The target was a DUF6894 family protein from Mesorhizobium.

Target sequence: MAHGTTSSPPNLGLESLTDSRNNMPRYFLDLYNGDGLTVDREGQVFDTRERLRREAIRILPDIVRDEILEGDRTAITVKVRDENGRQVFEASLVVSSGWCD

Starting nanobody, numbered sequentially along the chain: QVQLVESGGGLVQAGGSLRLSCAASGSIGFPAKMGWYRQAPGKQRELVAAIKITGKTNYADSVKGRFTLSRDNAKNTVYLQMNSLKPEDTAVYYCNVRYGGDYWGQGTQVTVSS

Computed backbone of the complex, before any changes:
């Protein structure tokens, strides 16, 4: 019943999946950090849950290397959605600090 | 392994334009950053422009307003449009991708004549 054509976003990744019989599910990796939420509109196909888990975790240290860590806590979270919009995995990288006086 | 293929360099007169492209091949999943650095003879490599997975783009002050970075995620390709080129833009331009580490292209020469 659903038709998902969006009127304004980029034209990548919005084509119909008229021939997706290979059973490789597509997953979307949304990023949450101190600057807000970045929604993954394109997604990527993974053949195993373990490859998906490793990719979701791997991205966190890559992102943090460019972040300026201010204050006592910084958190970066990747939340993985399936094609039905359900969250199926989550990983976080948290830096917490404090003087021990 | 990630392999980076750069193209679009060359010789151009001052005031002219060039467009660099960098295609990443191999399995790169969700790269955290893609962009361009440059190195002139006798100088250290410097950032020109980079785009993060969040969509945030950083430009060197010396190129703001003249250079535009764009990305085609479906092709894992990043482009650098260089307008109003100056002789001081002469350098070897290197593509960079961050995916579990930093990967670098072989470099493409850009020469701007006066």
């Amino acid at each position: 019943m659903a038709h998902g054509t969006t009127s304004s976003p980029p034209n990548l990744g919005l084509e119909s999946l008229t021939d997706s019989r290979n059973n490789m599910p597509r997953y979307f990796l949304d990023l949450y950090n101190g600057d807000g939420l970045t929604v993954d509109r394109e997604g990527q196909v993974f053949d195993t849950r373990e490859r998906l888990r490793r990719e979701a975790i791997r991205i966190l240290p890559d992102i943090v290397r460019d972040e300026i860590l201010e204050g006592d806590r910084t958190a970066i979270t990747v939340k993985v959605r399936d094609e039905n919009g359900r969250q199926v995995f989550e990983a976080s990288l948290v830096v917490s600090s404090g003087w021990c006086d | 392994q990630v392999q980076l293929v750069e193209s679009g360099g060359g010789l151009v007169q001052a005031g002219g334009s060039l467009r660099l492209s960098c295609a990443a091949s191999g399995s790169i999943g969700f790269p955290a950053k893609m962009g361009w650095y440059r190195q002139a003879p006798g100088k250290q490599r410097e950032l020109v422009a980079a785009i993060k997975i969040t969509g945030k783009t950083n430009y060197a002050d010396s190129v703001k307003g003249r250079f535009t970075l764009s990305r085609d995620n479906a092709k894992n390709t990043v482009y650098l449009q260089m307008n109003s080129l100056k002789p001081e833009d002469t350098a070897v331009y290197y593509c960079n991708v961050r995916y579990g580490g930093d990967y670098w292209g072989q470099g493409t020469q850009v020469t701007v004549s006066s």

All structures and verdicts here came from computed predictions, not from measurements.

## Design 1: S27N

The nanobody's S27, in CDR1, had no steady target contact. Predicted binding after S27N was about the same. The asparagine only grazed target R51, so the starting sequence remained the incumbent, the best design so far.

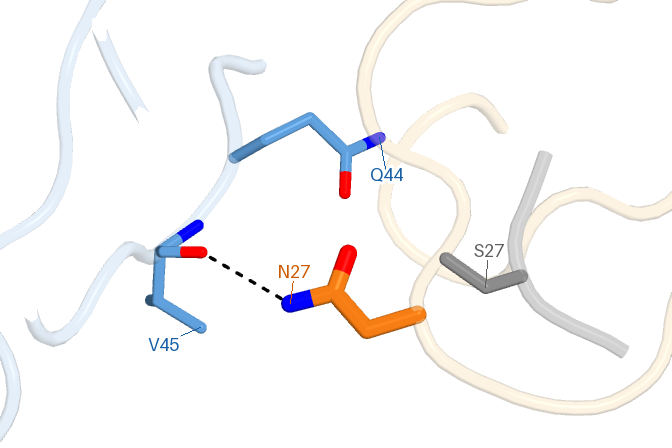
S27N near target Q44 and V45, with the old side chain gray, the new one orange and target residues blue. These views use one predicted model apiece and draw its polar contacts as dashes; the text follows the consensus of the predictions, so the two can differ.

## Design 2: G100P

In CDR3, G100 made a backbone hydrogen bond to target D62. In simulations, the G100P variant was predicted to bind far less favorably than the incumbent. No reliable pose emerged. Proline lacks a backbone NH and restricts the loop's shape, either of which could have spoiled that bond.

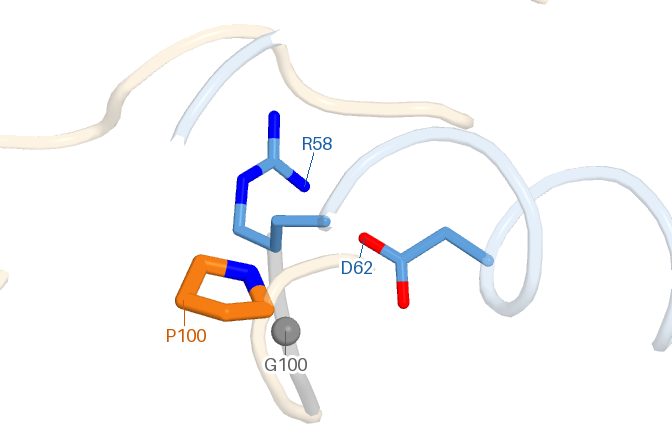
G100P overlaid on the incumbent's pose, with target R58 and D62.

## Design 3: I53Y and R98K

I53 in CDR2 rested against target I59 and I63. R98 in CDR3 touched D62 and formed a salt bridge with D66, but sat near the like-charged R65. Honestly, the I53Y/R98K mutant looked like an improvement in the predictions, and it became the incumbent.

Y53 kept both isoleucine contacts, reached target L31 and T38, and hydrogen-bonded to target N33. K98 touched only D66, and the nanobody's G101 gained a backbone hydrogen bond to D62. Broader packing or reduced repulsion could explain the gain.

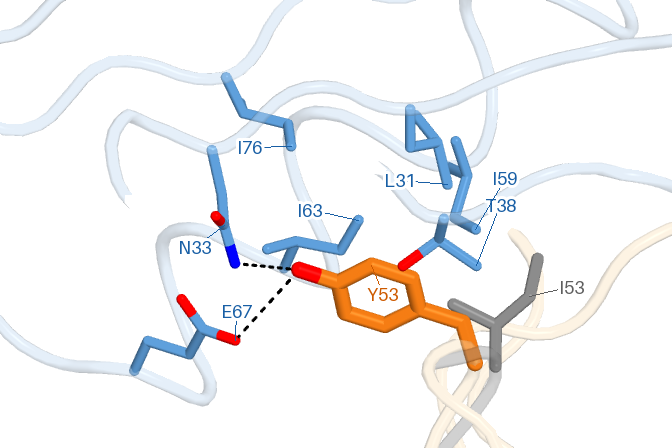
I53Y among target L31, N33, T38, I59 and I63.

## Design 4: Y53D

Y53 covered the mostly hydrophobic target patch of L31, T38, I59 and I63. Binding after Y53D was predicted to be far weaker. The model could not place the nanobody confidently, probably because a short, charged side chain suited that greasy surface poorly.

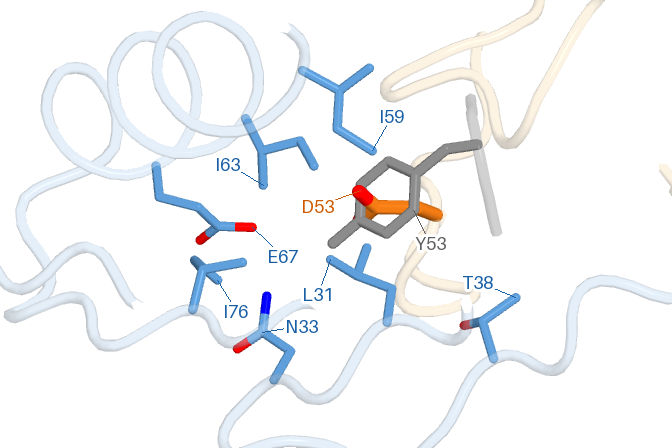
Y53D with target L31, T38, I59 and I63.

## Design 5: Y53R

Y53R replaced the same ring, along with its hydrogen bond to target N33. The variant was computed to bind much less favorably than the incumbent. It had no trustworthy pose. Since both charges fared badly, the patch seemed to prefer an uncharged partner.

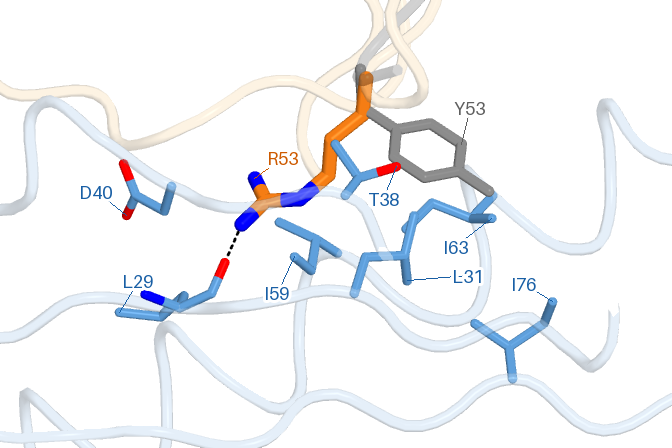
Y53R with target L29, L31, D40 and I59.

## Design 6: K33N and Y53Q

The nanobody's K33, in CDR1, formed a salt bridge with target D66, while Y53 lay on the hydrophobic patch. The K33N/Y53Q mutant looked like a big step backward in the model. Its placement was uncertain. Losing the charge, the ring or both could have been responsible.

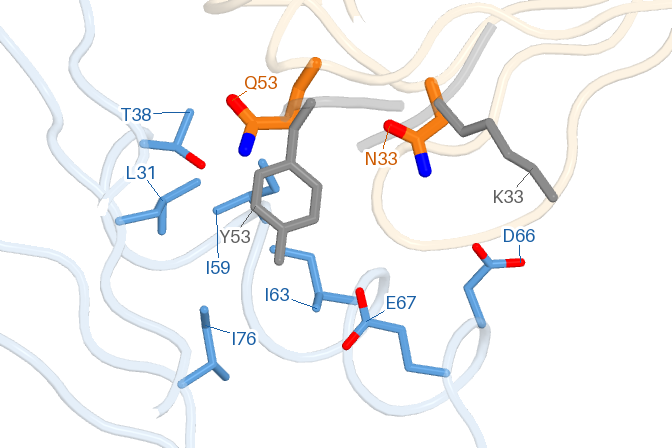
K33N and Y53Q overlaid on the incumbent's pose, with target I59, I63 and D66.

## Design 7: A32K and Y99H

A32 in CDR1 nestled against target I59 and D62. Y99 in CDR3 leaned on E55 and R58 and hydrogen-bonded to E55. Computed binding after A32K and Y99H was far weaker. No convincing complex formed. Lysine may have been too long for alanine's spot, though neither mutation was tested alone.

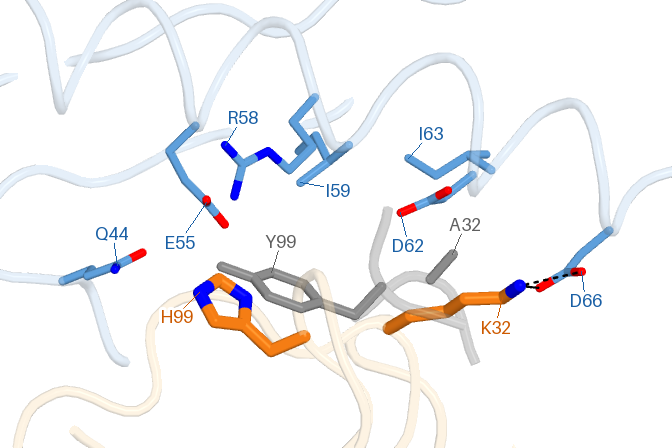
A32K and Y99H with target E55, R58, I59 and D62.

## Design 8: P31I and A32S

In CDR1, P31 just brushed target I59, and A32 sat against I59 and D62. In simulations, the P31I/A32S variant was predicted to bind more favorably than the incumbent, and replaced it.

The mutated positions kept essentially the same contacts. Nearby, the nanobody's I28 gained a backbone hydrogen bond to target R51, and its F30 reached L52 and A56. K98 loosened from D66, and G101 lost its bond to D62. CDR1 perhaps settled better against the helix, but neither mutation could be credited individually.

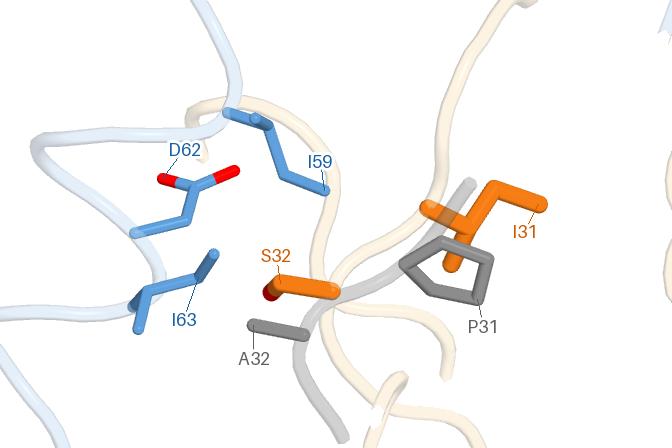
P31I and A32S beside target I59, D62 and I63.

## Design 9: G29H and Y99E

The backbone of G29 in CDR1 hydrogen-bonded to target Q44, while Y99 lay against E55 and R58. Frankly, the predictions made G29H/Y99E look like a major setback. There was no dependable pose. Histidine might have crowded the loop, or glutamate might have repelled target E55.

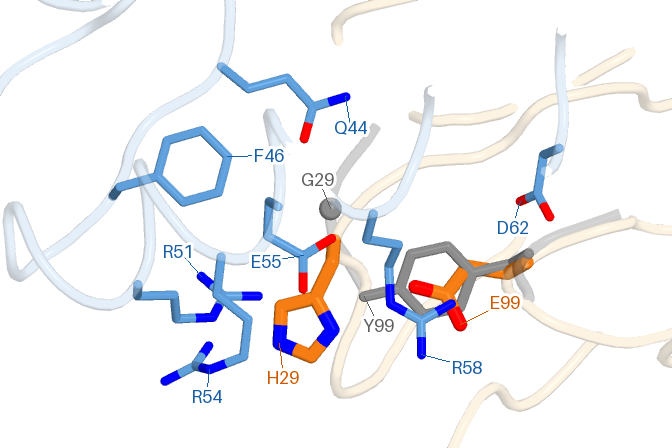
G29H and Y99E overlaid on the incumbent's pose, with target Q44, E55 and R58.

## Design 10: T54K and G100S

T54 in CDR2 skimmed target L31, N33 and T38, and G100 bonded to D62 through its backbone. Binding after T54K and G100S was expected to be far weaker. The pose was unresolved. Position 100 may have needed glycine's flexibility, although the added lysine was also a suspect.

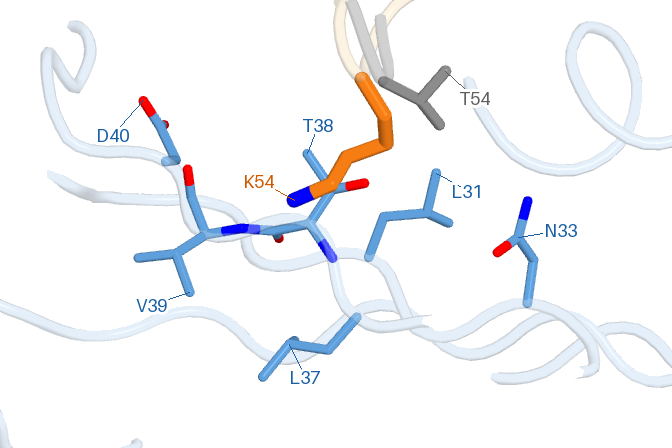
T54K overlaid on the incumbent's pose, near target L31, N33 and T38.

## Design 11: F30I and K98R

The nanobody's F30 contacted target L29, Q44, F46, L52, E55, A56 and I59, whereas K98 hardly reached D62 and D66. The F30I/K98R variant was predicted to bind far less favorably than the incumbent.

The pose shifted, and I30 touched only L29, D40 and I59. Hydrogen bonds from the nanobody's I28, G29 and Y53 disappeared. R98 regained its D66 salt bridge but again sat near R65. Losing the ring's extensive packing seemed the likelier cause, though it was not isolated.

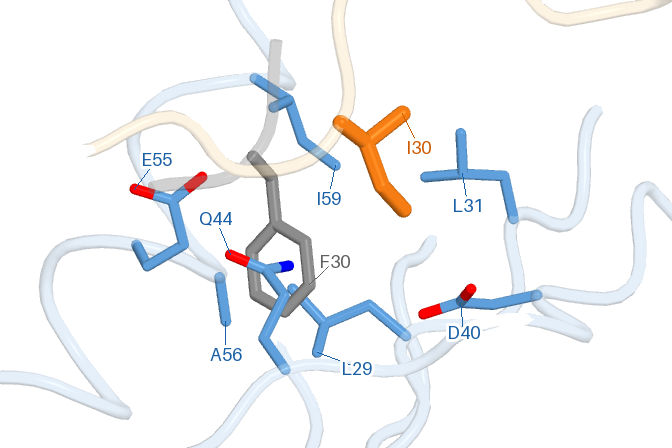
F30I with target L29, D40, Q44 and I59.

## Design 12: K33H and G100N

K33 paired with target D66, and G100's backbone with D62. Honestly, the modelled K33H/G100N mutant looked like a large step backward.

H33 managed a hydrogen bond to D66 in place of the salt bridge, and N100 only brushed R58. The nanobody's S32 gained a hydrogen bond to D62, but its G29 and A74 lost theirs to Q44 and E42. Weaker charge pairing and a less flexible CDR3 were both plausible causes.

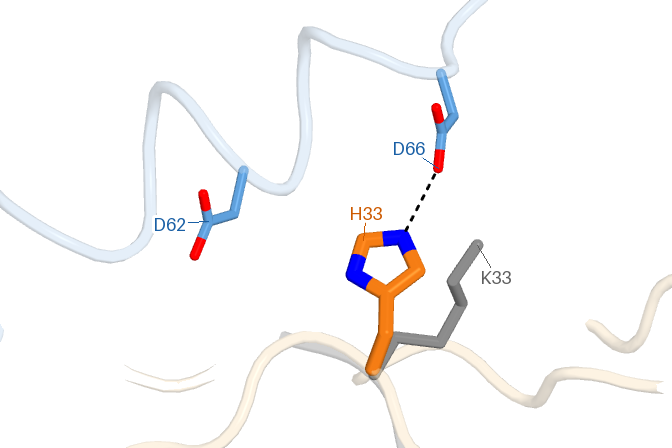
K33H beside target D62 and D66.

## Design 13: F30T and Y53V

F30 was nestled among target L29, F46, L52 and their neighbors. Y53 now lay against L29, L31 and I59, hydrogen-bonding to D40 and the L29 backbone. Predicted binding after F30T and Y53V was weaker.

T30 hydrogen-bonded to Q44 and, through its backbone, to E55 and R58, but packed only against I59. V53 retained just L31, and the nanobody's I28 and G29 lost their backbone bonds. The new polar contacts apparently could not replace two aromatic rings.

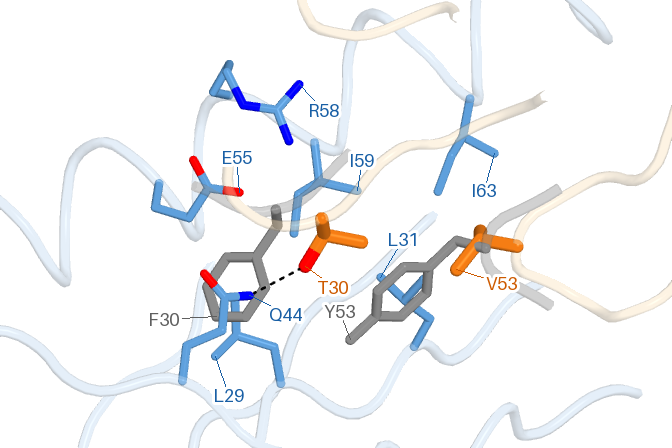
F30T and Y53V with target L31, Q44, E55, R58 and I59.

## Design 14: Y99T

Y99 still rested on target E55 and R58, with a hydrogen bond to E55. In simulations, the Y99T variant was predicted to bind more favorably than the incumbent, and took its place.

T99 scarcely touched E55. Elsewhere on the nanobody, S27 gained a backbone hydrogen bond to R51, S32 bonded to D62, and Y53 reached T38. The G29–Q44, F30–I59 and Y53–D40 contacts (nanobody residue first) were lost. The smaller side chain may have let the loops reseat, but the contacts gave no clear explanation.

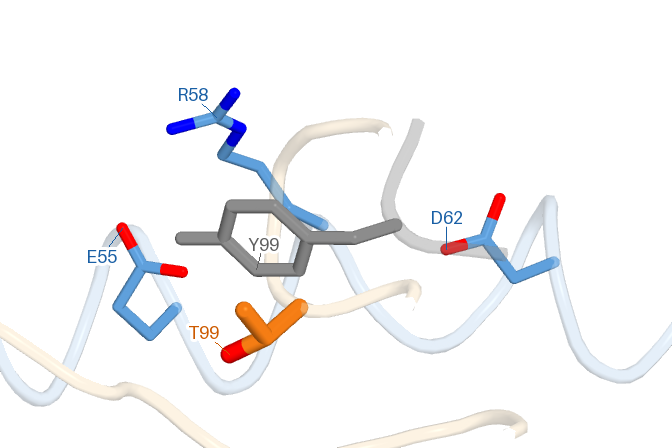
Y99T with target E55, R58 and D62.

## Design 15: M34R

M34 in CDR1 had no lasting contact with the target. The M34R mutant looked like a severe setback in the predictions. No confident placement was found, and interface contacts could not explain why. This position usually points into a nanobody's core, where a charge could disturb the fold.

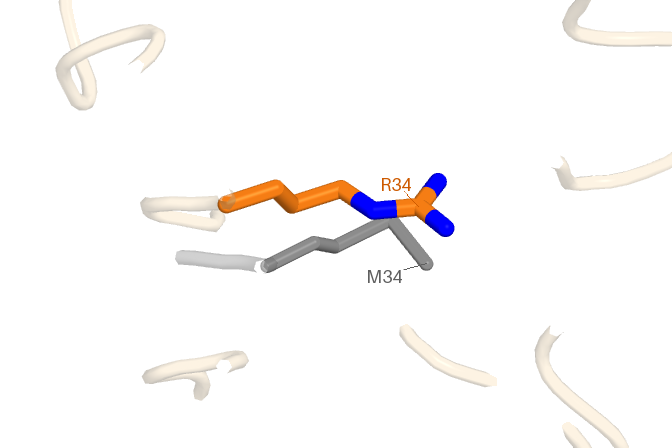
M34R, with no target residue close enough to draw.

## Design 16: T99I and G100P

T99 grazed target E55, and G100's backbone now hydrogen-bonded to R58. Modelled binding after T99I and G100P was far weaker. No credible pose remained. Proline alone had been just as damaging in design 2, so this said little about isoleucine.

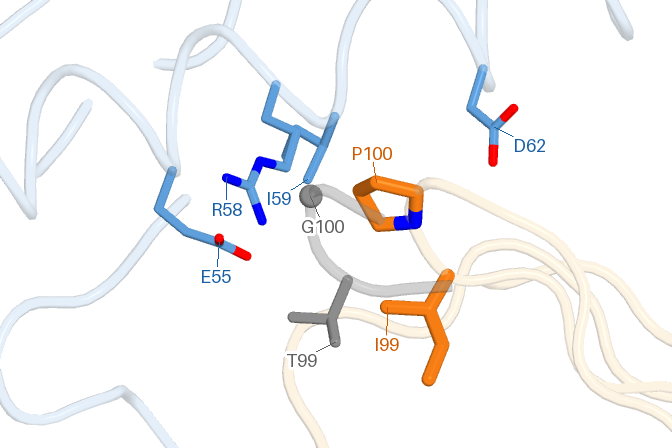
T99I and G100P with target E55, R58 and D62.

## Design 17: G29N and F30Y

G29 lightly touched target Q44, F46, R51 and E55, while F30 sat among Y27, L29, Q44, F46, L52, E55 and A56. The G29N/F30Y variant was computed to bind far less favorably than the incumbent. Its pose was unreliable. Burying a hydroxyl in a largely nonpolar pocket may have been costly, as may replacing the glycine.

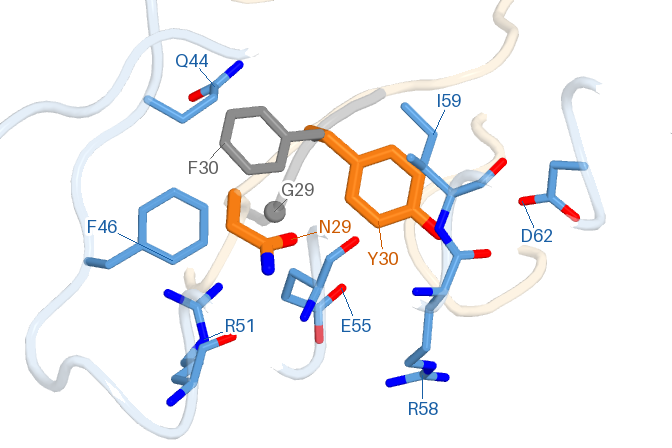
G29N and F30Y overlaid on the incumbent's pose, with target Q44, F46, R51 and E55.

## What the predictions favored

Design 14 was the overall best, carrying P31I, A32S, I53Y, R98K and Y99T. It had a confidently modelled interface and was predicted to bind far better than the start.

Final sequence: QVQLVESGGGLVQAGGSLRLSCAASGSIGFISKMGWYRQAPGKQRELVAAIKYTGKTNYADSVKGRFTLSRDNAKNTVYLQMNSLKPEDTAVYYCNVKTGGDYWGQGTQVTVSS

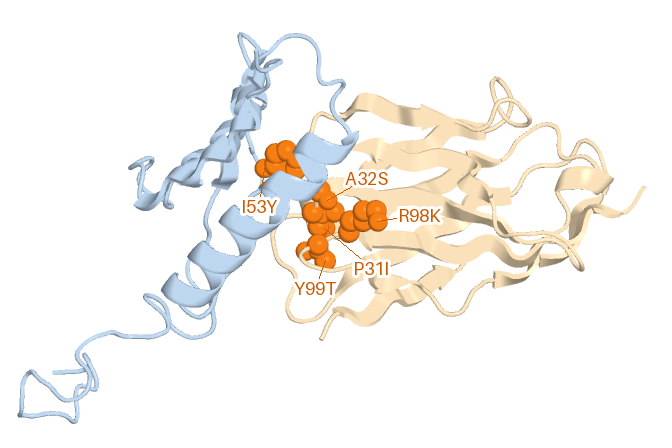
The final complex, with the target pale blue, the nanobody pale orange and the changed side chains as orange spheres.

The predictions favored two aromatic anchors on the nanobody: phenylalanine at 30, against target L29, F46, L52 and A56, and tyrosine at 53, across target L29, L31, T38 and I59. Around them they favored a small residue at 32 beside D62, lysines at 33 and 52 against D66, and glycine at 100 for backbone bonding to the helix. The CDR1 backbone held R51, and framework N73 and N76 met E42 and Q44. At 99, threonine beat tyrosine despite touching less.

The clearest things to avoid were a charge at 53, proline at 100 and arginine at 34. Replacing G29, F30 or K33 also always lowered predicted binding, but only ever alongside a second mutation, so the case for keeping them was less certain.